# Mutations in a nanobody directed at a Bacillus manliponensis helicase

Target, a helicase from Bacillus manliponensis: MENDFTSYASLDLVEHFDFVTIDLQRKFFVVHIVEVKTDKILLKVFINYDEDDVRIEGDTAHYETMDIACLIESLKVTAKLCIENDLCNDEELETFLRS

Starting nanobody (VHH), numbered sequentially along the chain: EVQLVESGGGLVQPGGSLRLSCAASGRTFGKFPGGWFRQAPGQEREFVALILWSGDFTDYSDSAKGRFTISRDNAKNTVYLQMNSLKPEDTGVYFCAANPPFLVGDQYWGQGTQVTVSS

Modelled complex:
Amino acid sequence: MENDFTSYASLDLVEHFDFVTIDLQRKFFVVHIVEVKTDKILLKVFINYDEDDVRIEGDTAHYETMDIACLIESLKVTAKLCIENDLCNDEELETFLRS
Amino acid sequence: EVQLVESGGGLVQPGGSLRLSCAASGRTFGKFPGGWFRQAPGQEREFVALILWSGDFTDYSDSAKGRFTISRDNAKNTVYLQMNSLKPEDTGVYFCAANPPFLVGDQYWGQGTQVTVSS
């Protein structure tokens, strides 16, 4: 990659996040990482925000350690945004982030 | 596909300032957040700042608040990080990210620009 770039869609997978649980009272989040082509859930991520506790279910063998760490950090930022902006579900979150 | 180029890093004395730029190019950008993360040697990559497409909402890590300012120029597809009052603990590689709260894998990060704060 010239110019210090790492950019492009994932090689054989196009994925999206579904925040299937946003519990602002408990600051608890469940996120599904879903393969777009198949609707298959690849990973389930459980976040207890105040405890800084993240648990992942699924086959992480397809991810490098850096990718998992980046995923976790990104989801924690998103959880923070939900808490700070009173975003109670996936639709509100999506609308907010597109603003 | 999106390509991100970071620039503006360098060596600076404590108390100094640097301005990082992240120019995005490629097929389509859409209206998406921009952000900055950093990684110090031996540590995990950590969040620094986020800006939404409109520019009307920004968010910062505790360590960045009050010293760093994120901004964007959508006509140039560029996101900036103004870093003031730099400290040795700000040393690290700074990565630009496109749509960072939602990205999975390796597709939307730049290669990083080194910032070194040392006397």

All structures and binding effects described here were computed, not measured.

## 1. Binder positions 57, 101, 102 and 108

The first design had tyrosine in place of Phe57, serine in place of Pro101, asparagine in place of Phe102 and glutamine in place of Tyr108. Phe57 (CDR2) had rested on target Leu81, Asn85 and Phe96, and Phe102 (CDR3) on target Phe17, Thr78, Leu93 and Leu97; the other two made only glancing contact.

The predicted effect on binding was strongly detrimental, with no reliable complex modelled. Removing an aromatic ring from a largely hydrophobic patch was a plausible cause, although the Phe102 mutation was not tested alone.

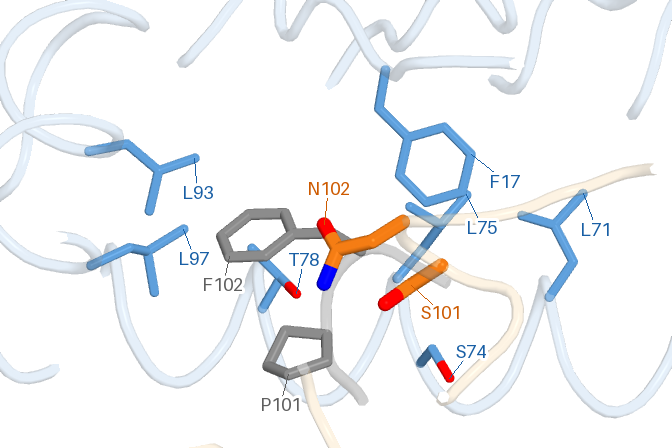
Asn102 and Ser101 with target Phe17, Leu93 and Leu97, showing old side chains in gray, new ones in orange and target residues in blue. In every panel, a dashed line is a polar contact in that particular model; the discussion ignores those that don't recur across predictions.

## 2. Binder positions 31, 57, 106 and 107

Serine was put in place of Lys31, histidine in place of Phe57, tyrosine in place of Asp106 and leucine in place of Gln107. Lys31 (CDR1) had grazed target Arg98, while Asp106 and Gln107 (CDR3) lacked stable contacts.

Predicted binding was greatly reduced, and no dependable pose emerged. Only Phe57 had been well engaged, so polar histidine may have suited its Leu81 and Phe96 partners on the target poorly.

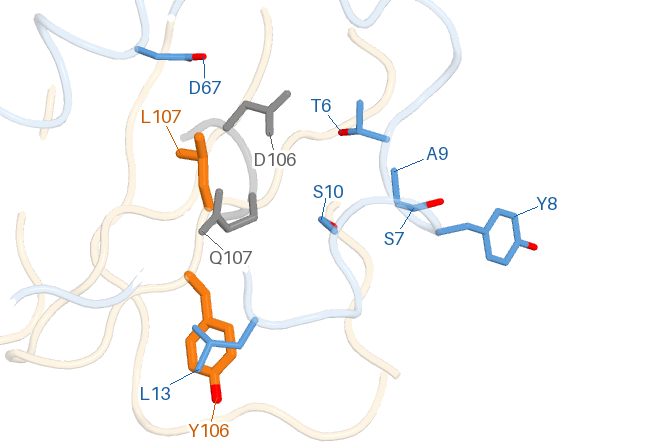
Leu107 and Tyr106 with target Tyr8, Ala9 and Ser10.

## 3. Binder positions 52 and 100

This design carried isoleucine in place of Leu52 (CDR2), which lay against target Phe96 and Leu97, and tyrosine in place of Pro100 (CDR3), which had no lasting contact.

Predicted affinity held roughly steady, and the mutations were not kept. Ile52 retained both partners, consistent with its similar size and hydrophobicity. Tyr100 reached target Ser74, but the binder shifted, gaining some contacts and losing others.

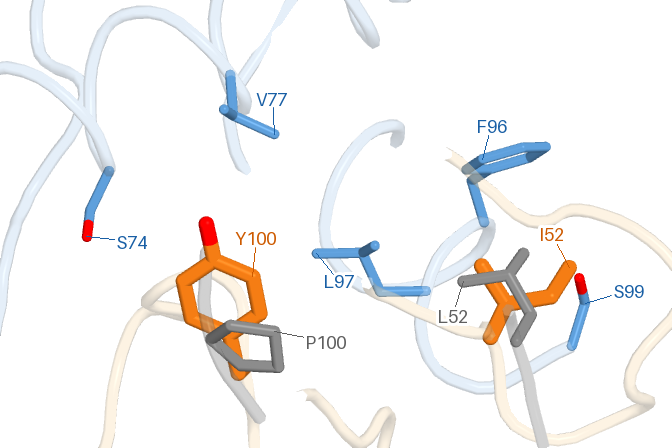
Ile52 and Tyr100 with target Ser74, Phe96 and Leu97.

## 4. Binder positions 59, 102, 106 and 108

The mutations were glycine in place of Asp59, tyrosine in place of Phe102, glutamate in place of Asp106 and phenylalanine in place of Tyr108. Asp59 (CDR2) had formed a salt bridge with target Lys80 and touched Leu81. Phe102 occupied the hydrophobic patch, and the other two were peripheral.

The computed effect was very unfavorable, leaving the binder's placement uncertain. Glycine could not form the salt bridge, and Tyr102 would have brought a hydroxyl into nonpolar surroundings; either could have contributed.

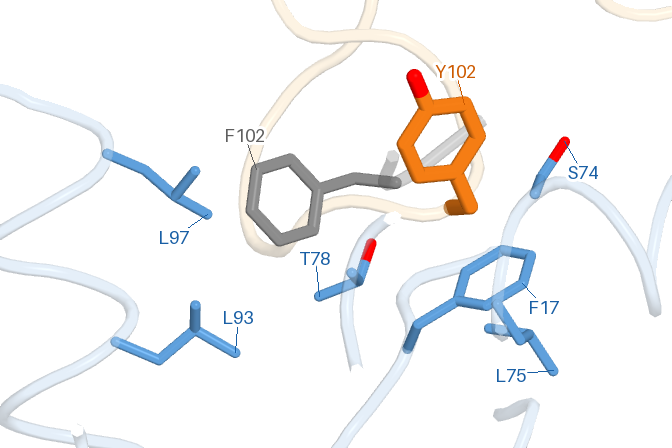
Tyr102 with target Phe17, Thr78, Leu93 and Leu97.

## 5. Binder positions 57 and 107

Tryptophan was introduced in place of Phe57, the partner of target Leu81, Asn85 and Phe96, with serine in place of the unengaged Gln107.

Predicted binding was reduced, so the starting design remained the best so far. Trp57 kept target Leu81 and hydrogen-bonded to Glu84, but lost Asn85 and Phe96. The binder moved, separating its Leu50 from target Leu81, and Ser107 found no partner. The larger ring probably fitted this site less well.

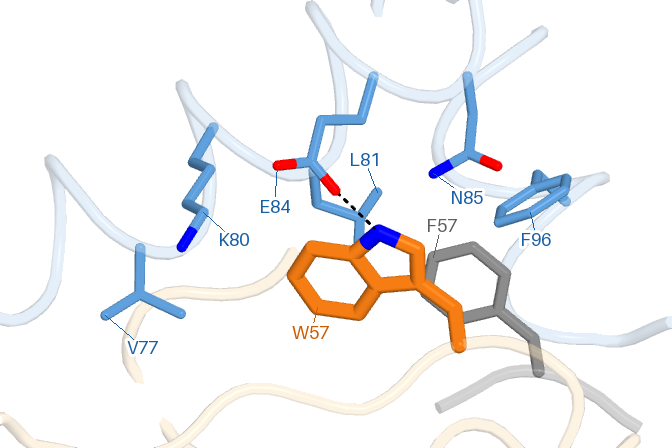
Trp57 with target Leu81, Glu84, Asn85 and Phe96.

## 6. Binder positions 33, 54, 105 and 106

This design had glutamine in place of Pro33, arginine in place of Ser54, serine in place of Gly105 and histidine in place of Asp106. Pro33 (CDR1) had brushed target Leu97, and Ser54 (CDR2) target Ser99; the CDR3 pair had no persistent contacts.

Predicted affinity decreased sharply, and no credible pose was found. These sparse contacts did not explain the loss.

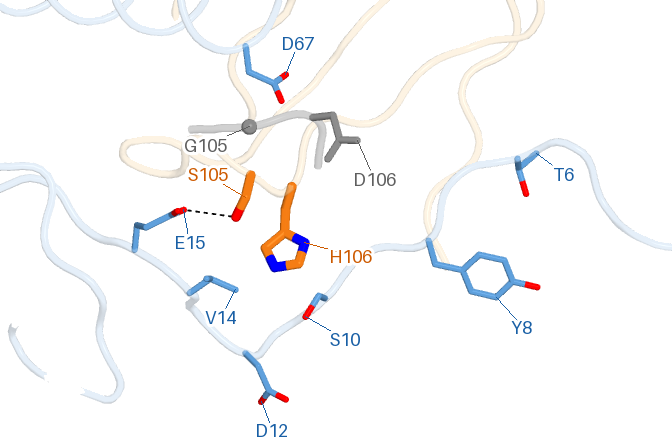
Ser105 and His106 with target Asp12, Val14 and Glu15.

## 7. Binder positions 31 and 102

Methionine was put in place of Lys31, at the edge of target Arg98, and aspartate in place of Phe102, which lay among target Phe17, Thr78, Leu93 and Leu97.

The predicted effect was severely detrimental, with no well-defined complex. Burying a carboxylate in a hydrophobic patch is costly, making Asp102 the likelier cause.

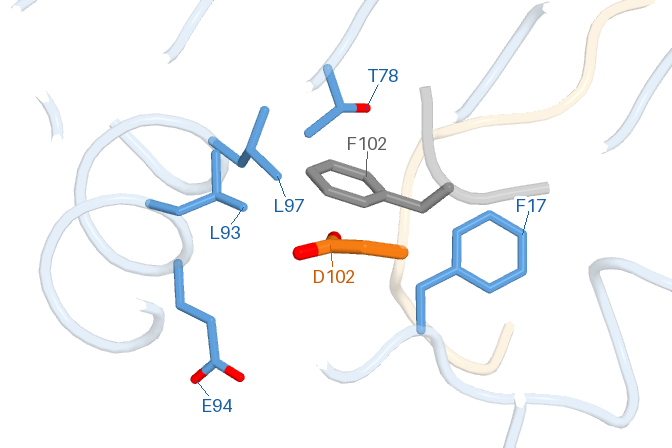
Asp102 with target Phe17, Leu93, Glu94 and Leu97.

## 8. Binder positions 31, 57, 59 and 101

The design combined arginine in place of Lys31, tyrosine in place of Phe57, glutamate in place of Asp59 and glutamine in place of Pro101. Phe57 and Asp59 had engaged the target helix bearing Lys80 and Leu81. Lys31 had only skimmed target Arg98, and Pro101 target Phe17, Ser74 and Leu75.

Predicted binding improved, and this became the best design so far. In a shifted pose, Tyr57 preserved the ring's packing and added hydrogen bonds to target Glu84 and Asn85. Glu59 kept the salt bridge to target Lys80, though it remained near the like-charged Glu84. Gln101 lay against target His16 and Phe17, hydrogen-bonding to the former and to the latter's backbone. Arg31 stayed marginal. Adding polar bonds without sacrificing packing probably helped, but no mutation was isolated; Tyr57 had also been present in design 1.

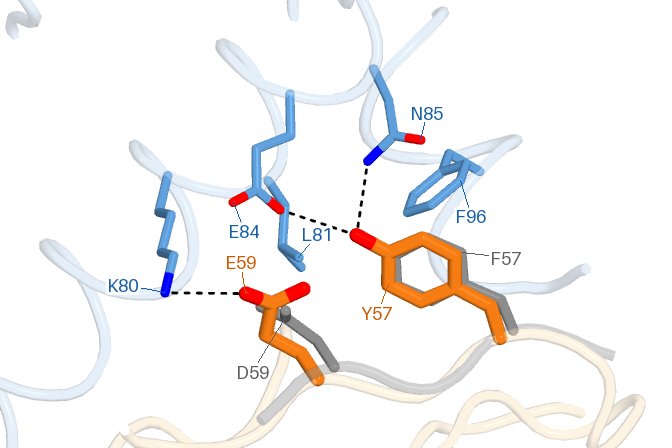
Tyr57 and Glu59 with target Lys80, Leu81, Glu84, Asn85 and Phe96.

## 9. Binder positions 31, 50, 52 and 54

Design 8 received histidine in place of Arg31, tyrosine in place of Leu50, arginine in place of Leu52 and tryptophan in place of Ser54. Leu50 had contacted target Leu81, and Leu52 target Phe96 and Leu97. Ser54 shared a backbone hydrogen bond with target Ser99, and Arg31 was peripheral.

Predicted affinity fell steeply, and the complex could not be modelled reliably. Three larger side chains may have crowded CDR2 against the target.

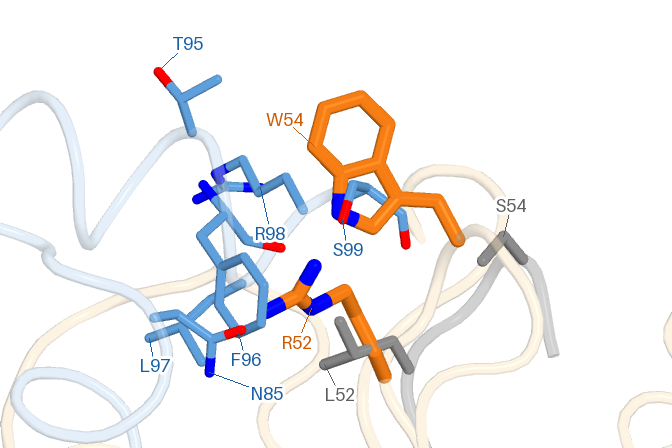
Trp54 and Arg52, overlaid on the earlier pose, with target Phe96, Leu97 and Ser99.

## 10. Binder positions 31, 52, 105 and 106

The mutations were proline in place of Arg31, alanine in place of Leu52, aspartate in place of Gly105 and methionine in place of Asp106. Of these, only Leu52 had been firmly packed, against target Phe96 and Leu97; Asp106 sat near the like-charged target Glu15.

The computed effect was highly unfavorable, with no trustworthy pose. Alanine was probably too short to replace the leucine, and proline may have distorted CDR1.

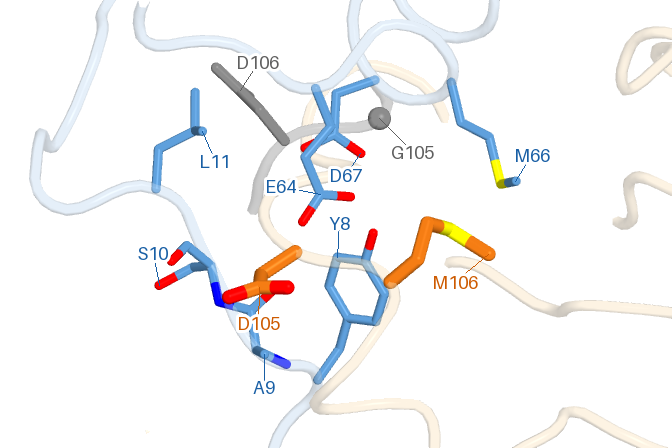
Met106 and Asp105, overlaid on the earlier pose, with target Ser10, Leu11 and Asp67.

## 11. Binder positions 31, 50, 54 and 105

This design had leucine in place of Arg31, arginine in place of Leu50, glycine in place of Ser54 and alanine in place of Gly105. Leu50 had lain on target Leu81 and Ser54 had bonded to target Ser99, while the others contributed little contact.

Predicted binding was much reduced, and no pose was secure. A long, charged side chain at position 50 plausibly conflicted with the nonpolar target Leu81.

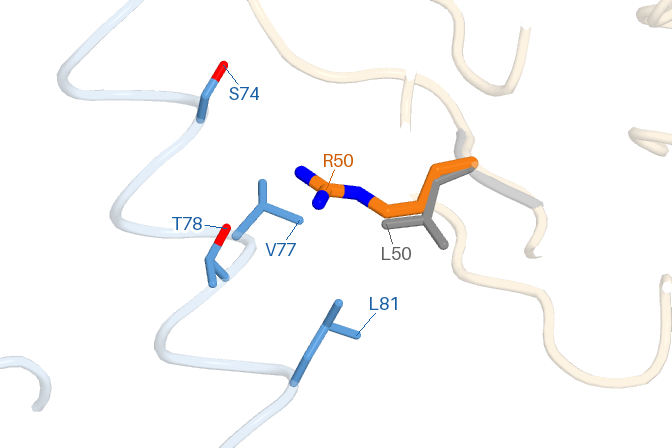
Arg50, overlaid on the earlier pose, with target Val77, Thr78 and Leu81.

## 12. Binder positions 57, 101, 106 and 107

Tryptophan was put in place of Tyr57, leucine in place of Gln101, glycine in place of Asp106 and serine in place of Gln107. Tyr57 had bonded to target Glu84 and Asn85, and Gln101 to target His16 and Phe17. Asp106 lay near target Glu15, and Gln107 grazed target Tyr8 and Ser10.

Predicted affinity decreased, and design 8 was retained. Trp57 again lost target Asn85 and Phe96, while Leu101, lacking a polar side chain, moved to target Val77. The shifted binder also lost packing on target Leu97 and the backbone bond from its Trp53 to target Ser99. These losses apparently outweighed the new contacts.

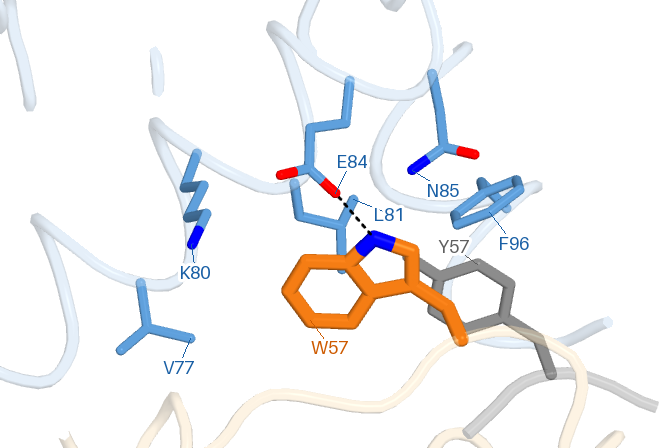
Trp57 with target Val77, Leu81, Glu84 and Phe96.

## 13. Binder positions 54 and 104

The design carried asparagine in place of Ser54, the backbone partner of target Ser99, and glycine in place of Val104 (CDR3), which rested on target Phe17.

The predicted effect was strongly detrimental, and the binder had no clear placement. Glycine removed a hydrophobic side chain and may have loosened CDR3, although a role for Asn54 could not be excluded.

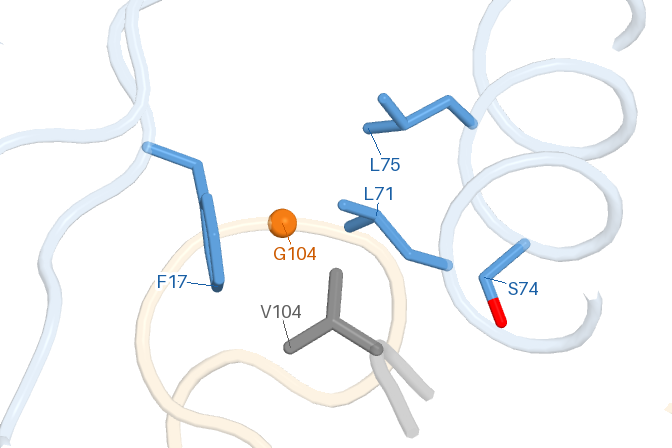
Gly104, overlaid on the earlier pose, with target Phe17 and Leu71.

## 14. Binder positions 33 and 106

Valine was introduced in place of Pro33, by now packed against target Leu97, with asparagine in place of Asp106, which lay near target Glu15.

Predicted binding improved, giving a new best design so far. The pose shifted, with Val33 still on target Leu97 and Asn106 making no stable contact. Relief of charge repulsion may have contributed, but neutralizing position 106 had not sufficed alongside the other mutations in designs 10 and 12.

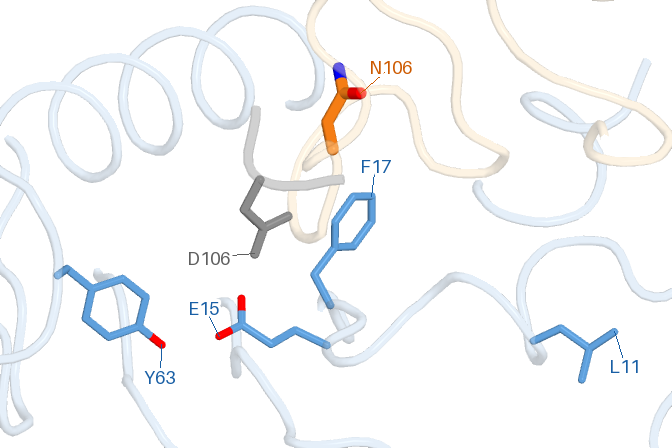
Asn106 with target Leu11, Glu15 and Phe17.

## 15. Binder positions 52, 57, 104 and 105

Design 14 received arginine in place of Leu52, methionine in place of Tyr57, methionine in place of Val104 and serine in place of Gly105. Leu52 and Tyr57 had flanked target Phe96, Val104 now touched target Leu71, and Gly105 skimmed target Glu15.

Predicted affinity declined, and the mutations were dropped. Arg52 bonded to the backbone of target Phe96 but lost Leu97, and Met104 moved to target Cys70. Met57 kept target Leu81 and Phe96 without the hydrogen bonds to Glu84 and Asn85. The bond from binder Trp53 to target Ser99 also disappeared, suggesting a poorer CDR2 fit.

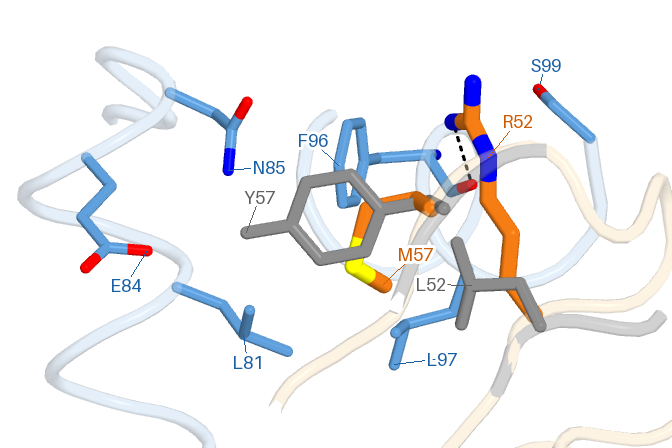
Met57 and Arg52 with target Leu81, Asn85, Phe96 and Leu97.

## 16. Binder positions 30, 57, 103 and 105

The mutations were serine in place of Gly30, aspartate in place of Tyr57, glycine in place of Leu103 and arginine in place of Gly105. Tyr57 had packed and bonded around target Leu81, Glu84 and Asn85, and Leu103 touched target Leu71; the glycines made little or no contact.

The computed effect was very unfavorable, with no reliable pose. Two packing side chains were removed, and Asp57 would probably have been repelled by target Glu84.

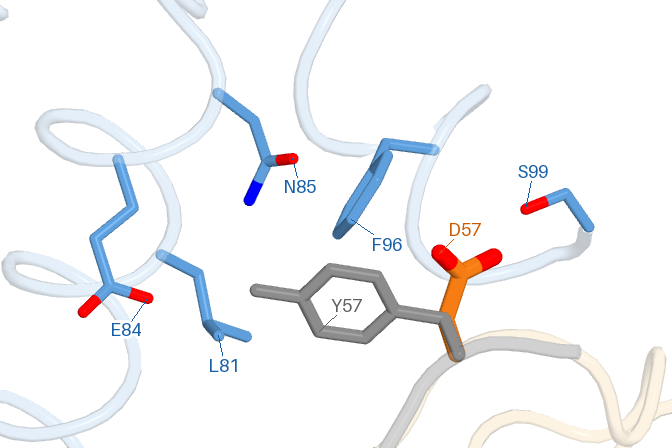
Asp57, overlaid on the earlier pose, with target Leu81, Glu84 and Phe96.

## 17. Binder positions 101 and 105

This design had asparagine in place of Gln101, which contacted target His16 and bonded to the Phe17 backbone, and arginine in place of Gly105, beside target Glu15.

Predicted binding was greatly reduced, and no convincing complex formed. The shorter amide may not have reached the target backbone, or arginine may have disturbed the loop despite its complementary charge.

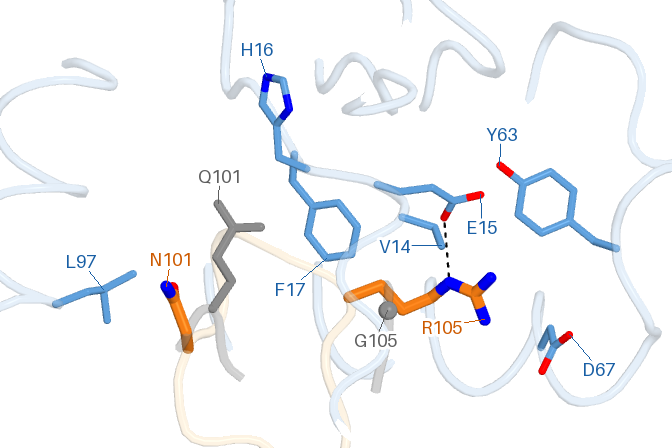
Arg105 and Asn101 with target Glu15, His16 and Phe17.

## 18. Binder positions 27, 29, 54 and 108

The design combined aspartate in place of Arg27, asparagine in place of Phe29, glycine in place of Ser54 and asparagine in place of Tyr108. Arg27 (CDR1) had been unengaged, Phe29 (CDR1) lay on target Ala9, Ser54 bonded to target Ser99, and Tyr108 (CDR3) rested on target Asp12.

Predicted affinity increased, and all four mutations were kept. Asn108 hydrogen-bonded to target Ser10 and Asp12 and paired with the Ser10 backbone. Asn29 contacted target Leu13, Gly54 preserved the backbone bond, and Asp27 remained free. Binder Glu6, Asn99 and Pro100 gained contacts with target Ser7, Leu11 and Leu13, respectively. Closer association with the target's N-terminal strand was the likely benefit, though no single mutation could be credited.

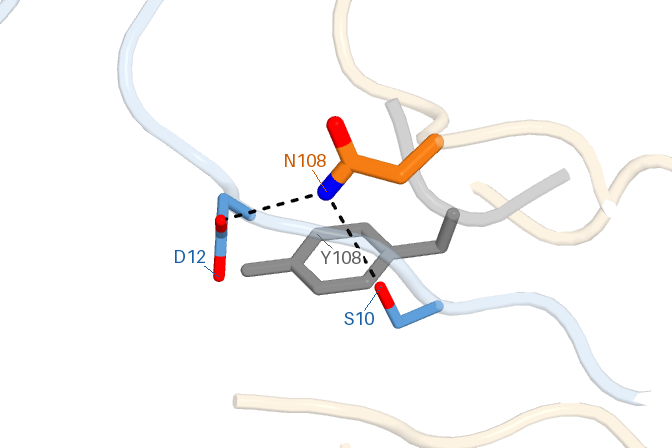
Asn108 with target Ser10 and Asp12, with the previous binder overlaid on the new pose.

## What the predictions favored

Design 18, which accumulated the mutations of designs 8 and 14, was the best overall. Its interface was modelled with confidence, and its predicted binding far exceeded that of the starting design.

Final sequence: EVQLVESGGGLVQPGGSLRLSCAASGDTNGRFVGGWFRQAPGQEREFVALILWGGDYTEYSDSAKGRFTISRDNAKNTVYLQMNSLKPEDTGVYFCAANPQFLVGNQNWGQGTQVTVSS

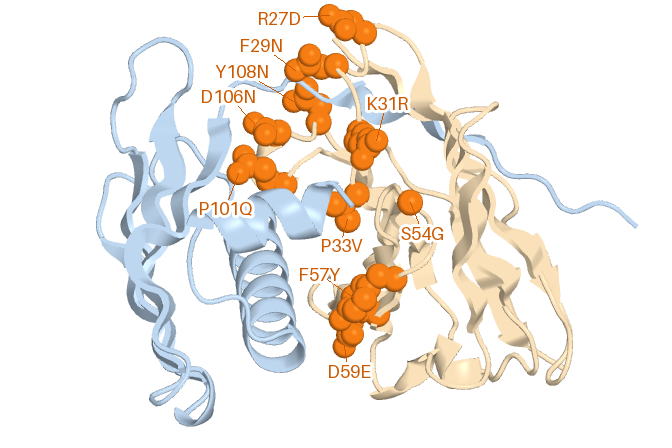
The final complex, with the target in pale blue, the binder in pale orange and side chains differing from the start as orange spheres.

On the target's helices, the predictions favored a medium-sized hydrophobic side chain at binder position 52 against Phe96 and Leu97, with valine at 33 also meeting Leu97. Tyrosine at 57 combined packing on target Leu81 and Phe96 with hydrogen bonds to Glu84 and Asn85, and an acidic residue at 59 paired with target Lys80. Binder framework residues Phe37, Arg45 and Phe47 covered the target helix around Cys70, Glu73 and Val77.

Along the target's N-terminal segment, the predictions favored hydrogen bonding. Binder Val2, Leu4 and Glu6 paired through their backbones with target Leu11, Ala9 and Ser7. Neutral amides at binder positions 101, 106 and 108 engaged the target from Ser10 to Phe17, supported by hydrophobic Leu103 and Val104. At the target's other end, the backbones of binder residues 53 and 54 held Ser99.

Mutations to avoid were inferred from combinations and were therefore less certain. They included tryptophan or aspartate at 57, bulky or charged residues at 50 and 52, glycine at 103 or 104, and any replacement of Gly105. Every design that replaced Phe102 also fared far worse, although that residue was not among the final contacts.